Side-chain replacements in a minibinder against WhiA

The target is WhiA, a probable cell division protein from Bacillota. Its site consists of strands with hydrophobic side chains, a glycine-rich loop, and the neighbouring helices and loops. The binder is a 63-residue miniprotein. All structures and binding effects described here are computed, and none is measured.

Target sequence: MSFSSQTKGELARVVPTKKCCMLAEITGFLRVAGSLRLVGGGKFTIVASTENPAIARHYKTLIREYFGSNAGIEVGNSQVPGKARGSYRYRYSLVIRPDEKSLQILRETGMILIKEGNDFLSDGIYQPIIRNKCCKKAYLRGLFLGVGTMSDPRKSYHLEFVLNSSQVAQDLKRLIGSFVDLSAGLIERGEEHVVYMKRAEYISDMLGIMGANEAMLEFENIRIGRGLRREVNRISNCDNANVDRTLSAAEQQIKYIELIDAKLGLDNLDPVLRETAQLRLELPGASLTDIGEALRPPIKKPGVSKRFAKLKEIAESLDK

Starting binder sequence: MSRLERMLEKAKKSGKYSEEDIEEFYEIAKAHGEKFAIEFFVQLIKNGKPGEFSESKIKYILS

Folding the sequences together gives this model.
Amino acid sequence: MSFSSQTKGELARVVPTKKCCMLAEITGFLRVAGSLRLVGGGKFTIVASTENPAIARHYKTLIREYFGSNAGIEVGNSQVPGKARGSYRYRYSLVIRPDEKSLQILRETGMILIKEGNDFLSDGIYQPIIRNKCCKKAYLRGLFLGVGTMSDPRKSYHLEFVLNSSQVAQDLKRLIGSFVDLSAGLIERGEEHVVYMKRAEYISDMLGIMGANEAMLEFENIRIGRGLRREVNRISNCDNANVDRTLSAAEQQIKYIELIDAKLGLDNLDPVLRETAQLRLELPGASLTDIGEALRPPIKKPGVSKRFAKLKEIAESLDK
Amino acid sequence: MSRLERMLEKAKKSGKYSEEDIEEFYEIAKAHGEKFAIEFFVQLIKNGKPGEFSESKIKYILS
């Protein structure tokens, strides 16, 4: 099971306690996973599809809890392209018919608005839904459950929302940017509008904001493990028995360098300390001797140790 | 001839919309207003299956 799928499973178990958050999460999901089916007489059935049955059940529960609407769940399948016969991809569709309050849902979620006595079909993120910070978090969870994906953090750091509306994409970038020290990129990929994050610290914060606390902790553990694997590879070329001590020191150095970067920014360090810090992040498995040889001008191990001691002192002053 | 009627006639000539499909949009206009029906139809055409309409065909239908 992919990291993305496990994260969505955790998010589908988040139970909002406030009505405003229930509405915000439903609205976010329907905005990106929902579509309208014509059913005659100018009426609509809302259809929202997902490949994850836990997500379908989650939104059936939220819609019942908030609107008193009993959405149906329809199961479809299709042959997986290029696979042997009998390999199927299942798809779960929430179906909200007019007799289950589809029009009320469309109006309360802001998908159909009234302006000067006339209906209009809205686009983008309906701002009254996301006035409060708790609702912003719930809305992001709904968007991610609908169209969000993550790369395996063992391979790369990438989180994205793939959207078919430019206005939703622009509003989402702005919504993400409303959180302290958080931002997303926006790029067009053909007809798709992709809102994305590639920085590990941003992806970790996003997981926490959405309520994926177990996924956030696993993400952080994988970051540490990636550093440890690099150190093991370098040390395996070495005939020494002191591997564990070296790794522990390097891990400590990386932790306080990362704290300095988060609180102060490495660009604000003295240039000598900045170069040393950057080299440690680039070469997490390097010995102090290796770091010293990579510095310009090169310095001996005691000088490198002194620079790391200074970095530790700075980090401890920021960790109040 | 209204903008909705022009768009729907062009879409009907494409061969991908039946008379019954066209009537559904008039029912939407009756229930929600012509402006709403236009916006819904525009979104439907732009967000259709890849390859269903070329970019030039979409531009023609929506003009």

In the starting model, the binder's second helix runs along the target loop from Gly40 to Gly42. Its third helix faces a hydrophobic patch made of target Leu36, Leu38, Phe44, Ile112 and Leu121. Each trial is made on the best design so far and compared with it. Target residues are labelled as such, and all others belong to the binder.

1. F36Y and F40V change the third helix. Phe36 rests against target Phe44, Ile112, Asp119, Phe120 and Leu121, and Phe40 against target Leu36, Leu38, Phe44 and Leu121. Against the starting design, the pair likely loses on predicted binding and is dropped. The variant cannot be placed reliably on the target. Burying a hydroxyl at position 36 may be costly, or valine may leave a gap at position 40, but the trial does not separate these effects.

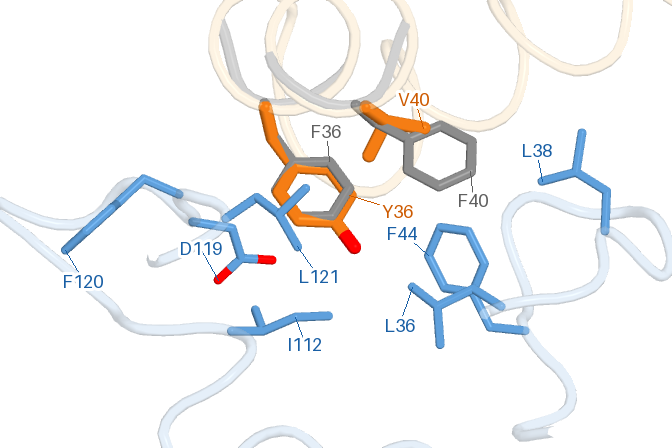
F36Y and F40V laid onto the earlier pose, with old side chains in gray, new ones in orange, and target residues including Leu38, Phe44 and Leu121 in blue. The close-ups each come from a single predicted structure, whose polar contacts are dashed; the text follows the consensus of the predictions, so the two can differ.

2. E27Y and E39Q each remove a negative charge. Glu27 lies against target Gly41, while Glu39 only grazes target Leu121. As far as binding the target goes, the pair is predicted to be beneficial, and both are carried forward. Tyr27 stays on target Gly41, and Gln39 contacts target Phe120 and Leu121, hydrogen bonding to the latter's backbone. Glu24 gains hydrogen bonds to the backbone of target Gly41 and Gly42, while Ala31 leaves target Gly42. An amide can donate a hydrogen bond where a carboxylate cannot, which may help, although neither replacement is tested alone.

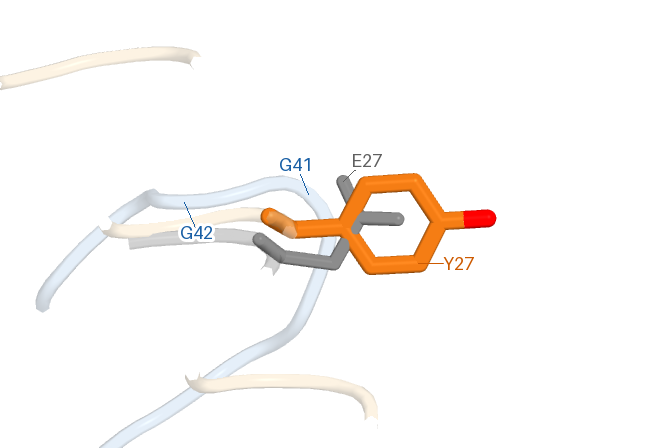
E27Y beside target Gly41 and Gly42.

3. E24K reverses the charge of Glu24, which touches target Leu38 and Gly40 and hydrogen bonds to the backbone of target Gly41 and Gly42. Following E24K, the complex is predicted to be less stable, so Glu24 stays. No dependable binding geometry emerges. A carboxylate can accept hydrogen bonds from a loop's exposed backbone NH groups, and lysine cannot, so the binder probably loses an anchor.

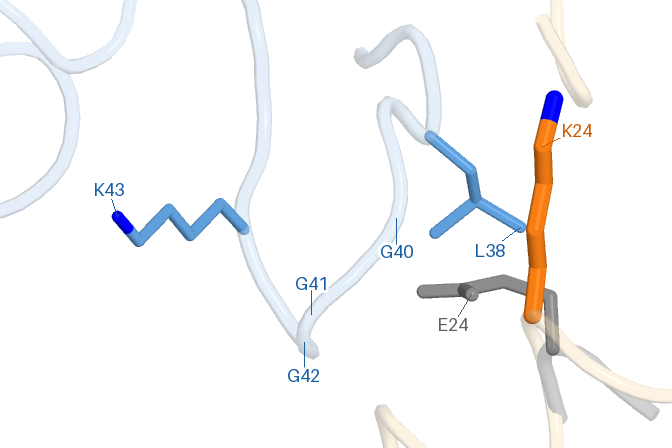
E24K with target Leu38 and the stretch from Gly40 to Lys43.

4. Y27E restores the starting glutamate, and E55L changes a loop beyond the third helix. Tyr27 touches target Gly41, and Glu55 sits near the like-charged target Glu191. Against the best design so far, the pair likely wins on predicted binding, and both are kept. The binder shifts, with Glu27 still on target Gly41. Leu55 settles against target Gly34, Leu36 and Met111, and its backbone hydrogen bonds to target Arg31 and Gly34. Gly51 and Phe53 pair backbone to backbone with target Leu38 and Leu36, respectively. Exchanging charge repulsion for hydrophobic contact plausibly lets this segment lie along the target strand, though the share due to Y27E is unknown.

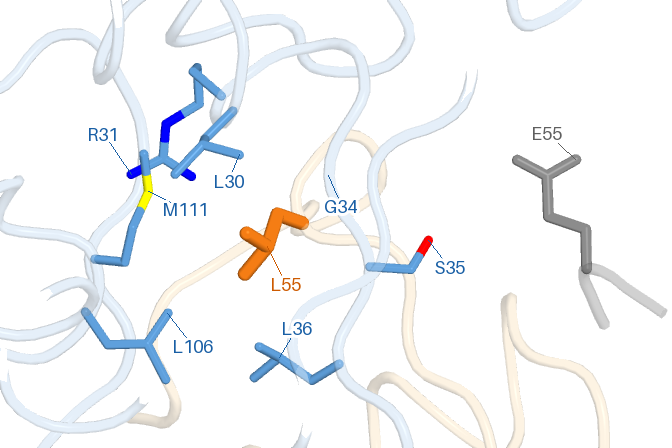
E55L with the old binder laid onto the new pose, near target Arg31, Gly34, Leu36 and Met111.

5. F36W enlarges the ring that sits among target Phe44, Ile112, Asp119, Phe120 and Leu121. For binding, this replacement is predicted to be strongly detrimental, and Phe36 is retained. The variant has no trustworthy placement from which to read contacts. The likely explanation is that the space fits a phenyl ring closely and cannot take the larger indole.

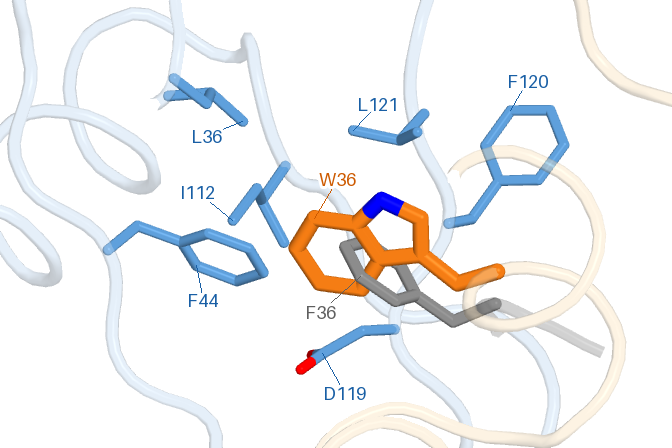
F36W among target Phe44, Ile112, Asp119, Phe120 and Leu121.

6. K35Y and L55H are made together. Lys35 has no lasting contact with the target, whereas Leu55 lies on target Gly34, Leu36 and Met111 and bonds through its backbone to target Arg31 and Gly34. Following these replacements, the modelled complex is about equally stable, and neither is kept. The binder shifts, His55 disengages, and the backbone pairing of Gly51 and Phe53 disappears. Meanwhile Tyr35 meets target Phe120, and Leu62 reaches target Met111 and Arg31. These new contacts may offset the losses, with Leu62 taking over part of the role of Leu55.

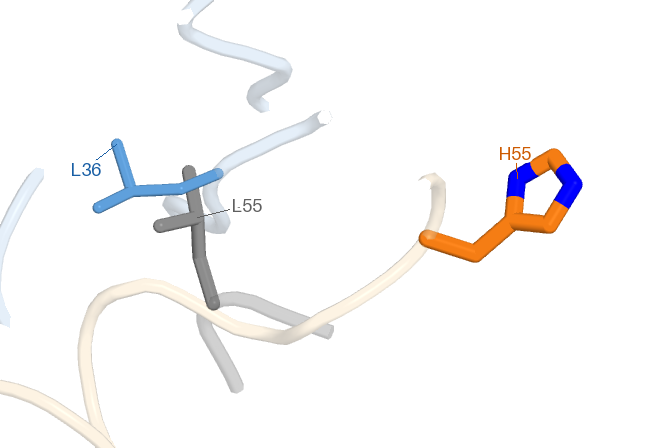
L55H near target Leu36, with the old binder laid onto the new pose.

7. E27W and H32T alter the second helix. Glu27 touches target Gly41. His32 hydrogen bonds to target Asp119 and the backbone of target Gly42, and also leans on target Phe44. Against the best design so far, the pair is expected to lose heavily on binding and is discarded. How the variant would sit is uncertain. Threonine is probably too short to span the gap that histidine bridges, and tryptophan may crowd the loop, although tyrosine is accommodated there in trial 2.

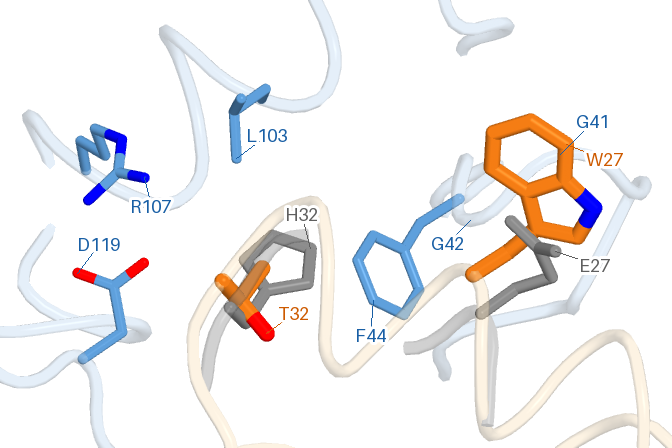
H32T and E27W with target Gly41, Gly42, Phe44 and Asp119.

8. F36E and S56Y change separate parts of the interface. Phe36 occupies the patch around target Phe44, Ile112 and Leu121, while Ser56 touches target Val32 and hydrogen bonds to target Asn164. As far as binding goes, the pair is computed to be highly detrimental, and neither is adopted. The modelling settles on no clear arrangement. A charge among hydrophobic side chains should be costly, but the much bulkier residue at position 56 could also contribute.

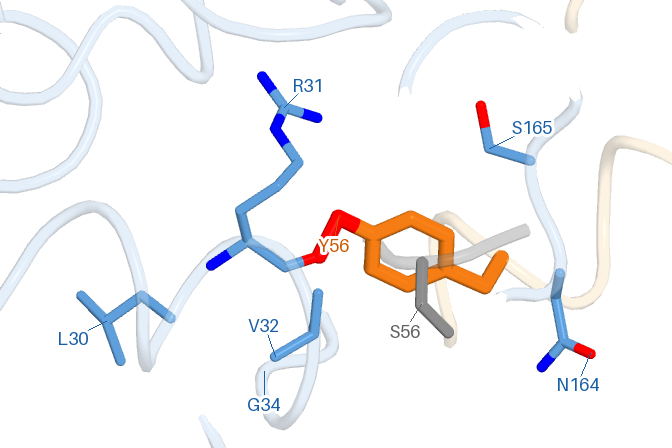
S56Y near target Arg31, Val32, Asn164 and Ser165.

9. Q39E is combined with L55F. Gln39 touches target Leu121 and hydrogen bonds to its backbone, and Leu55 rests on target Gly34, Leu36 and Met111. With both in place, the predicted stability of the complex is about the same, so Gln39 and Leu55 remain. Glu39 makes no persistent contact. Phe55 keeps the backbone bond to target Gly34 and spreads onto target Arg31, Ser35 and Leu106 as well, while Phe53 loses its packing against target Leu36. Gains and losses may cancel, or both replacements may matter little.

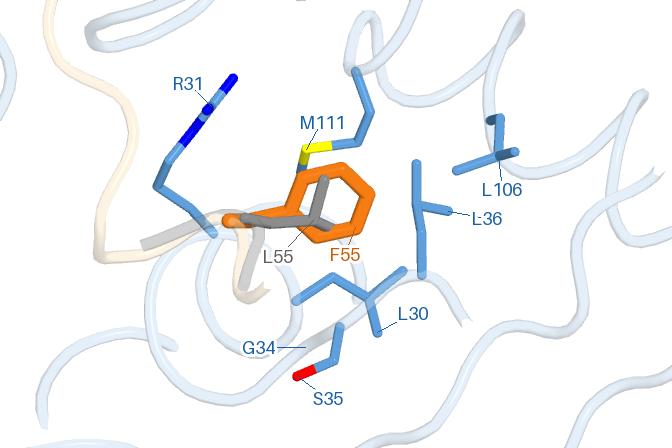
L55F with target Arg31, Gly34, Ser35, Leu36, Leu106 and Met111.

10. H32R and L55T replace the histidine linking target Gly42 and Asp119 and the leucine lying on target Gly34, Leu36 and Met111. Against the best design so far, the pair likely loses by a wide margin on predicted binding and is set aside. Arg32 keeps the bond to target Gly42 and forms a salt bridge with target Asp119, but comes close to the positive target Arg107. Thr55 hydrogen bonds to the backbone of target Leu30, Arg31 and Gly34 but gives up target Met111. Glu24 also loses its bond to target Gly41, and Ile28 its contact with target Phe44. Repulsion and poorer packing may outweigh the added polar contacts, which must compete with water.

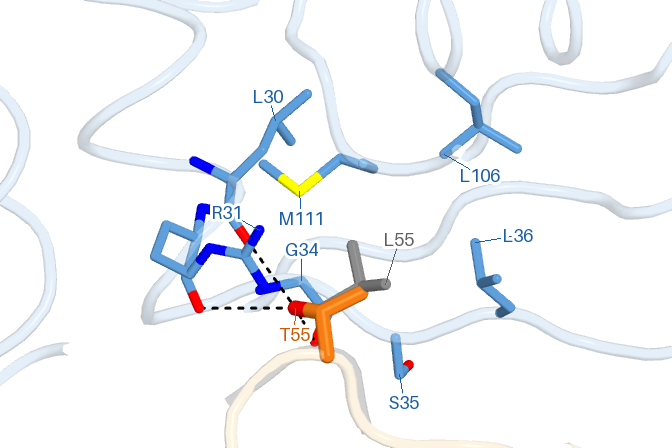
L55T with target Leu30, Arg31, Gly34, Leu36 and Met111.

11. F40I puts a branched aliphatic side chain in place of the ring that contacts target Leu36, Leu38, Phe44 and Leu121. For binding the target, it is predicted to be strongly beneficial, and it is carried forward. Ile40 keeps these partners except target Leu36. Nearby, Gln39 gains contact with target Phe120, Gln43 with target Leu121 and Leu44 with target Leu38, while His32 loses target Phe44. The smaller side chain probably lets the helix seat more closely. Valine in trial 1 may be too small, or its effect may be masked by F36Y.

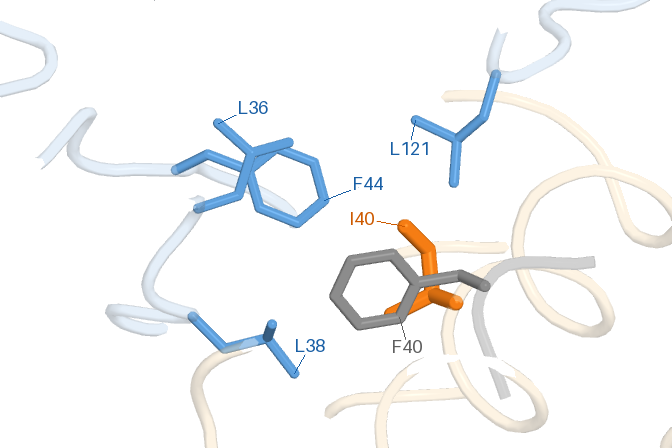
F40I among target Leu36, Leu38, Phe44 and Leu121.

12. D21Q neutralizes Asp21, a second-helix residue with no consistent target contact. Following D21Q, the complex is predicted to be about as stable, and the replacement is not kept. Gln21 also stays clear of the target. The hydrogen bonds of Glu24 move from the backbone of target Gly41 and Gly42 to that of target Val39 and Gly40, and Lys57 meets target Ser165. Position 21 seems too remote to have much influence.

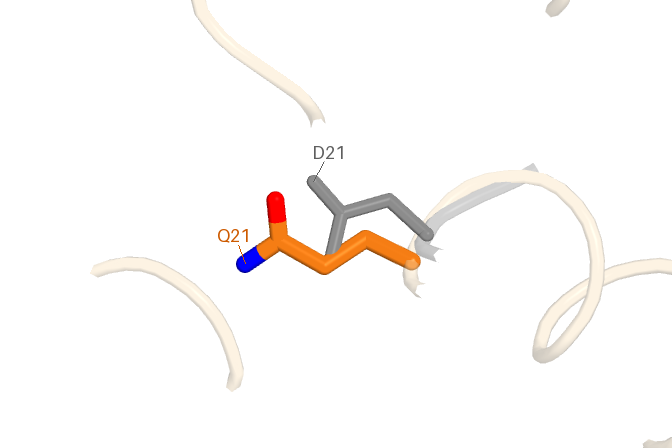
D21Q, with no target residue close enough to be drawn.

13. F25I shrinks Phe25, which only brushes target Leu38. Against the best design so far, it likely ties on predicted binding, so Phe25 stays. Ile25 is just as marginal, and Glu24 trades its backbone partner at target Gly41 for target Gly40. The same exchange of side chains matters greatly at position 40, presumably because that position lies within the interface and this one at its rim.

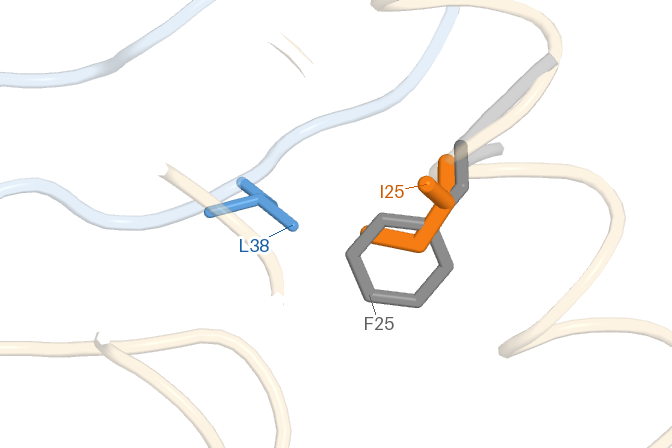
F25I beside target Leu38.

14. G15K and Y17M change a binder loop in which neither Gly15 nor Tyr17 engages the target. As far as binding goes, the pair is predicted to be roughly neutral, and neither is retained. The new side chains likewise find no regular partner. Phe53 gains contact with target Leu38, while Gln43 loses target Leu121 and Tyr60 loses target Phe120, small rearrangements that appear to have little net effect.

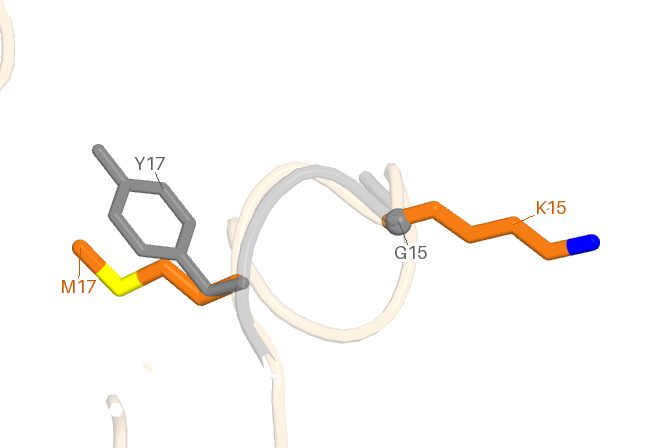
G15K and Y17M, with no target residue near enough to be drawn.

The best design overall is that of trial 11. It differs from the start by E39Q, F40I and E55L, is predicted to bind far better, and has a confidently modelled interface.

Final binder sequence: MSRLERMLEKAKKSGKYSEEDIEEFYEIAKAHGEKFAIQIFVQLIKNGKPGEFSLSKIKYILS

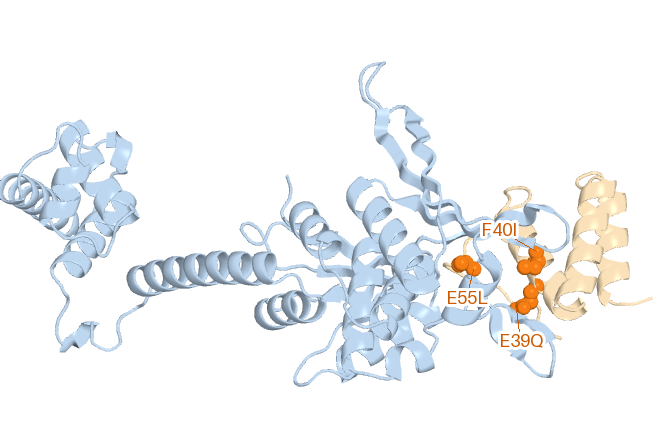
The whole final complex, with the target in pale blue, the binder in pale orange and the side chains that differ from the start as orange spheres.

The predictions favor closely fitted hydrophobic side chains on the patch around target Leu38, Phe44 and Leu121: phenylalanine at position 36 and isoleucine at position 40. Around them, they favor polar groups that reach the target backbone. Glu24 holds the glycine-rich loop, His32 bridges target Gly42 and Asp119, and Gln39 bonds to target Leu121, although positions 32 and 39 are only tested alongside other replacements. At position 55, leucine or phenylalanine covers target Leu36 and Met111 while the adjoining backbone pairs with the target strand. Positions 15, 17, 21 and 25 make little difference with the residues tried.

The predictions argue against tryptophan at position 36 and lysine at position 24. Less directly, they discourage polar groups at position 36, threonine or arginine at position 32, and a negative charge at position 55 near target Glu191. On this site, a suitable size and charge appear to count for more than added bulk or extra hydrogen bonds.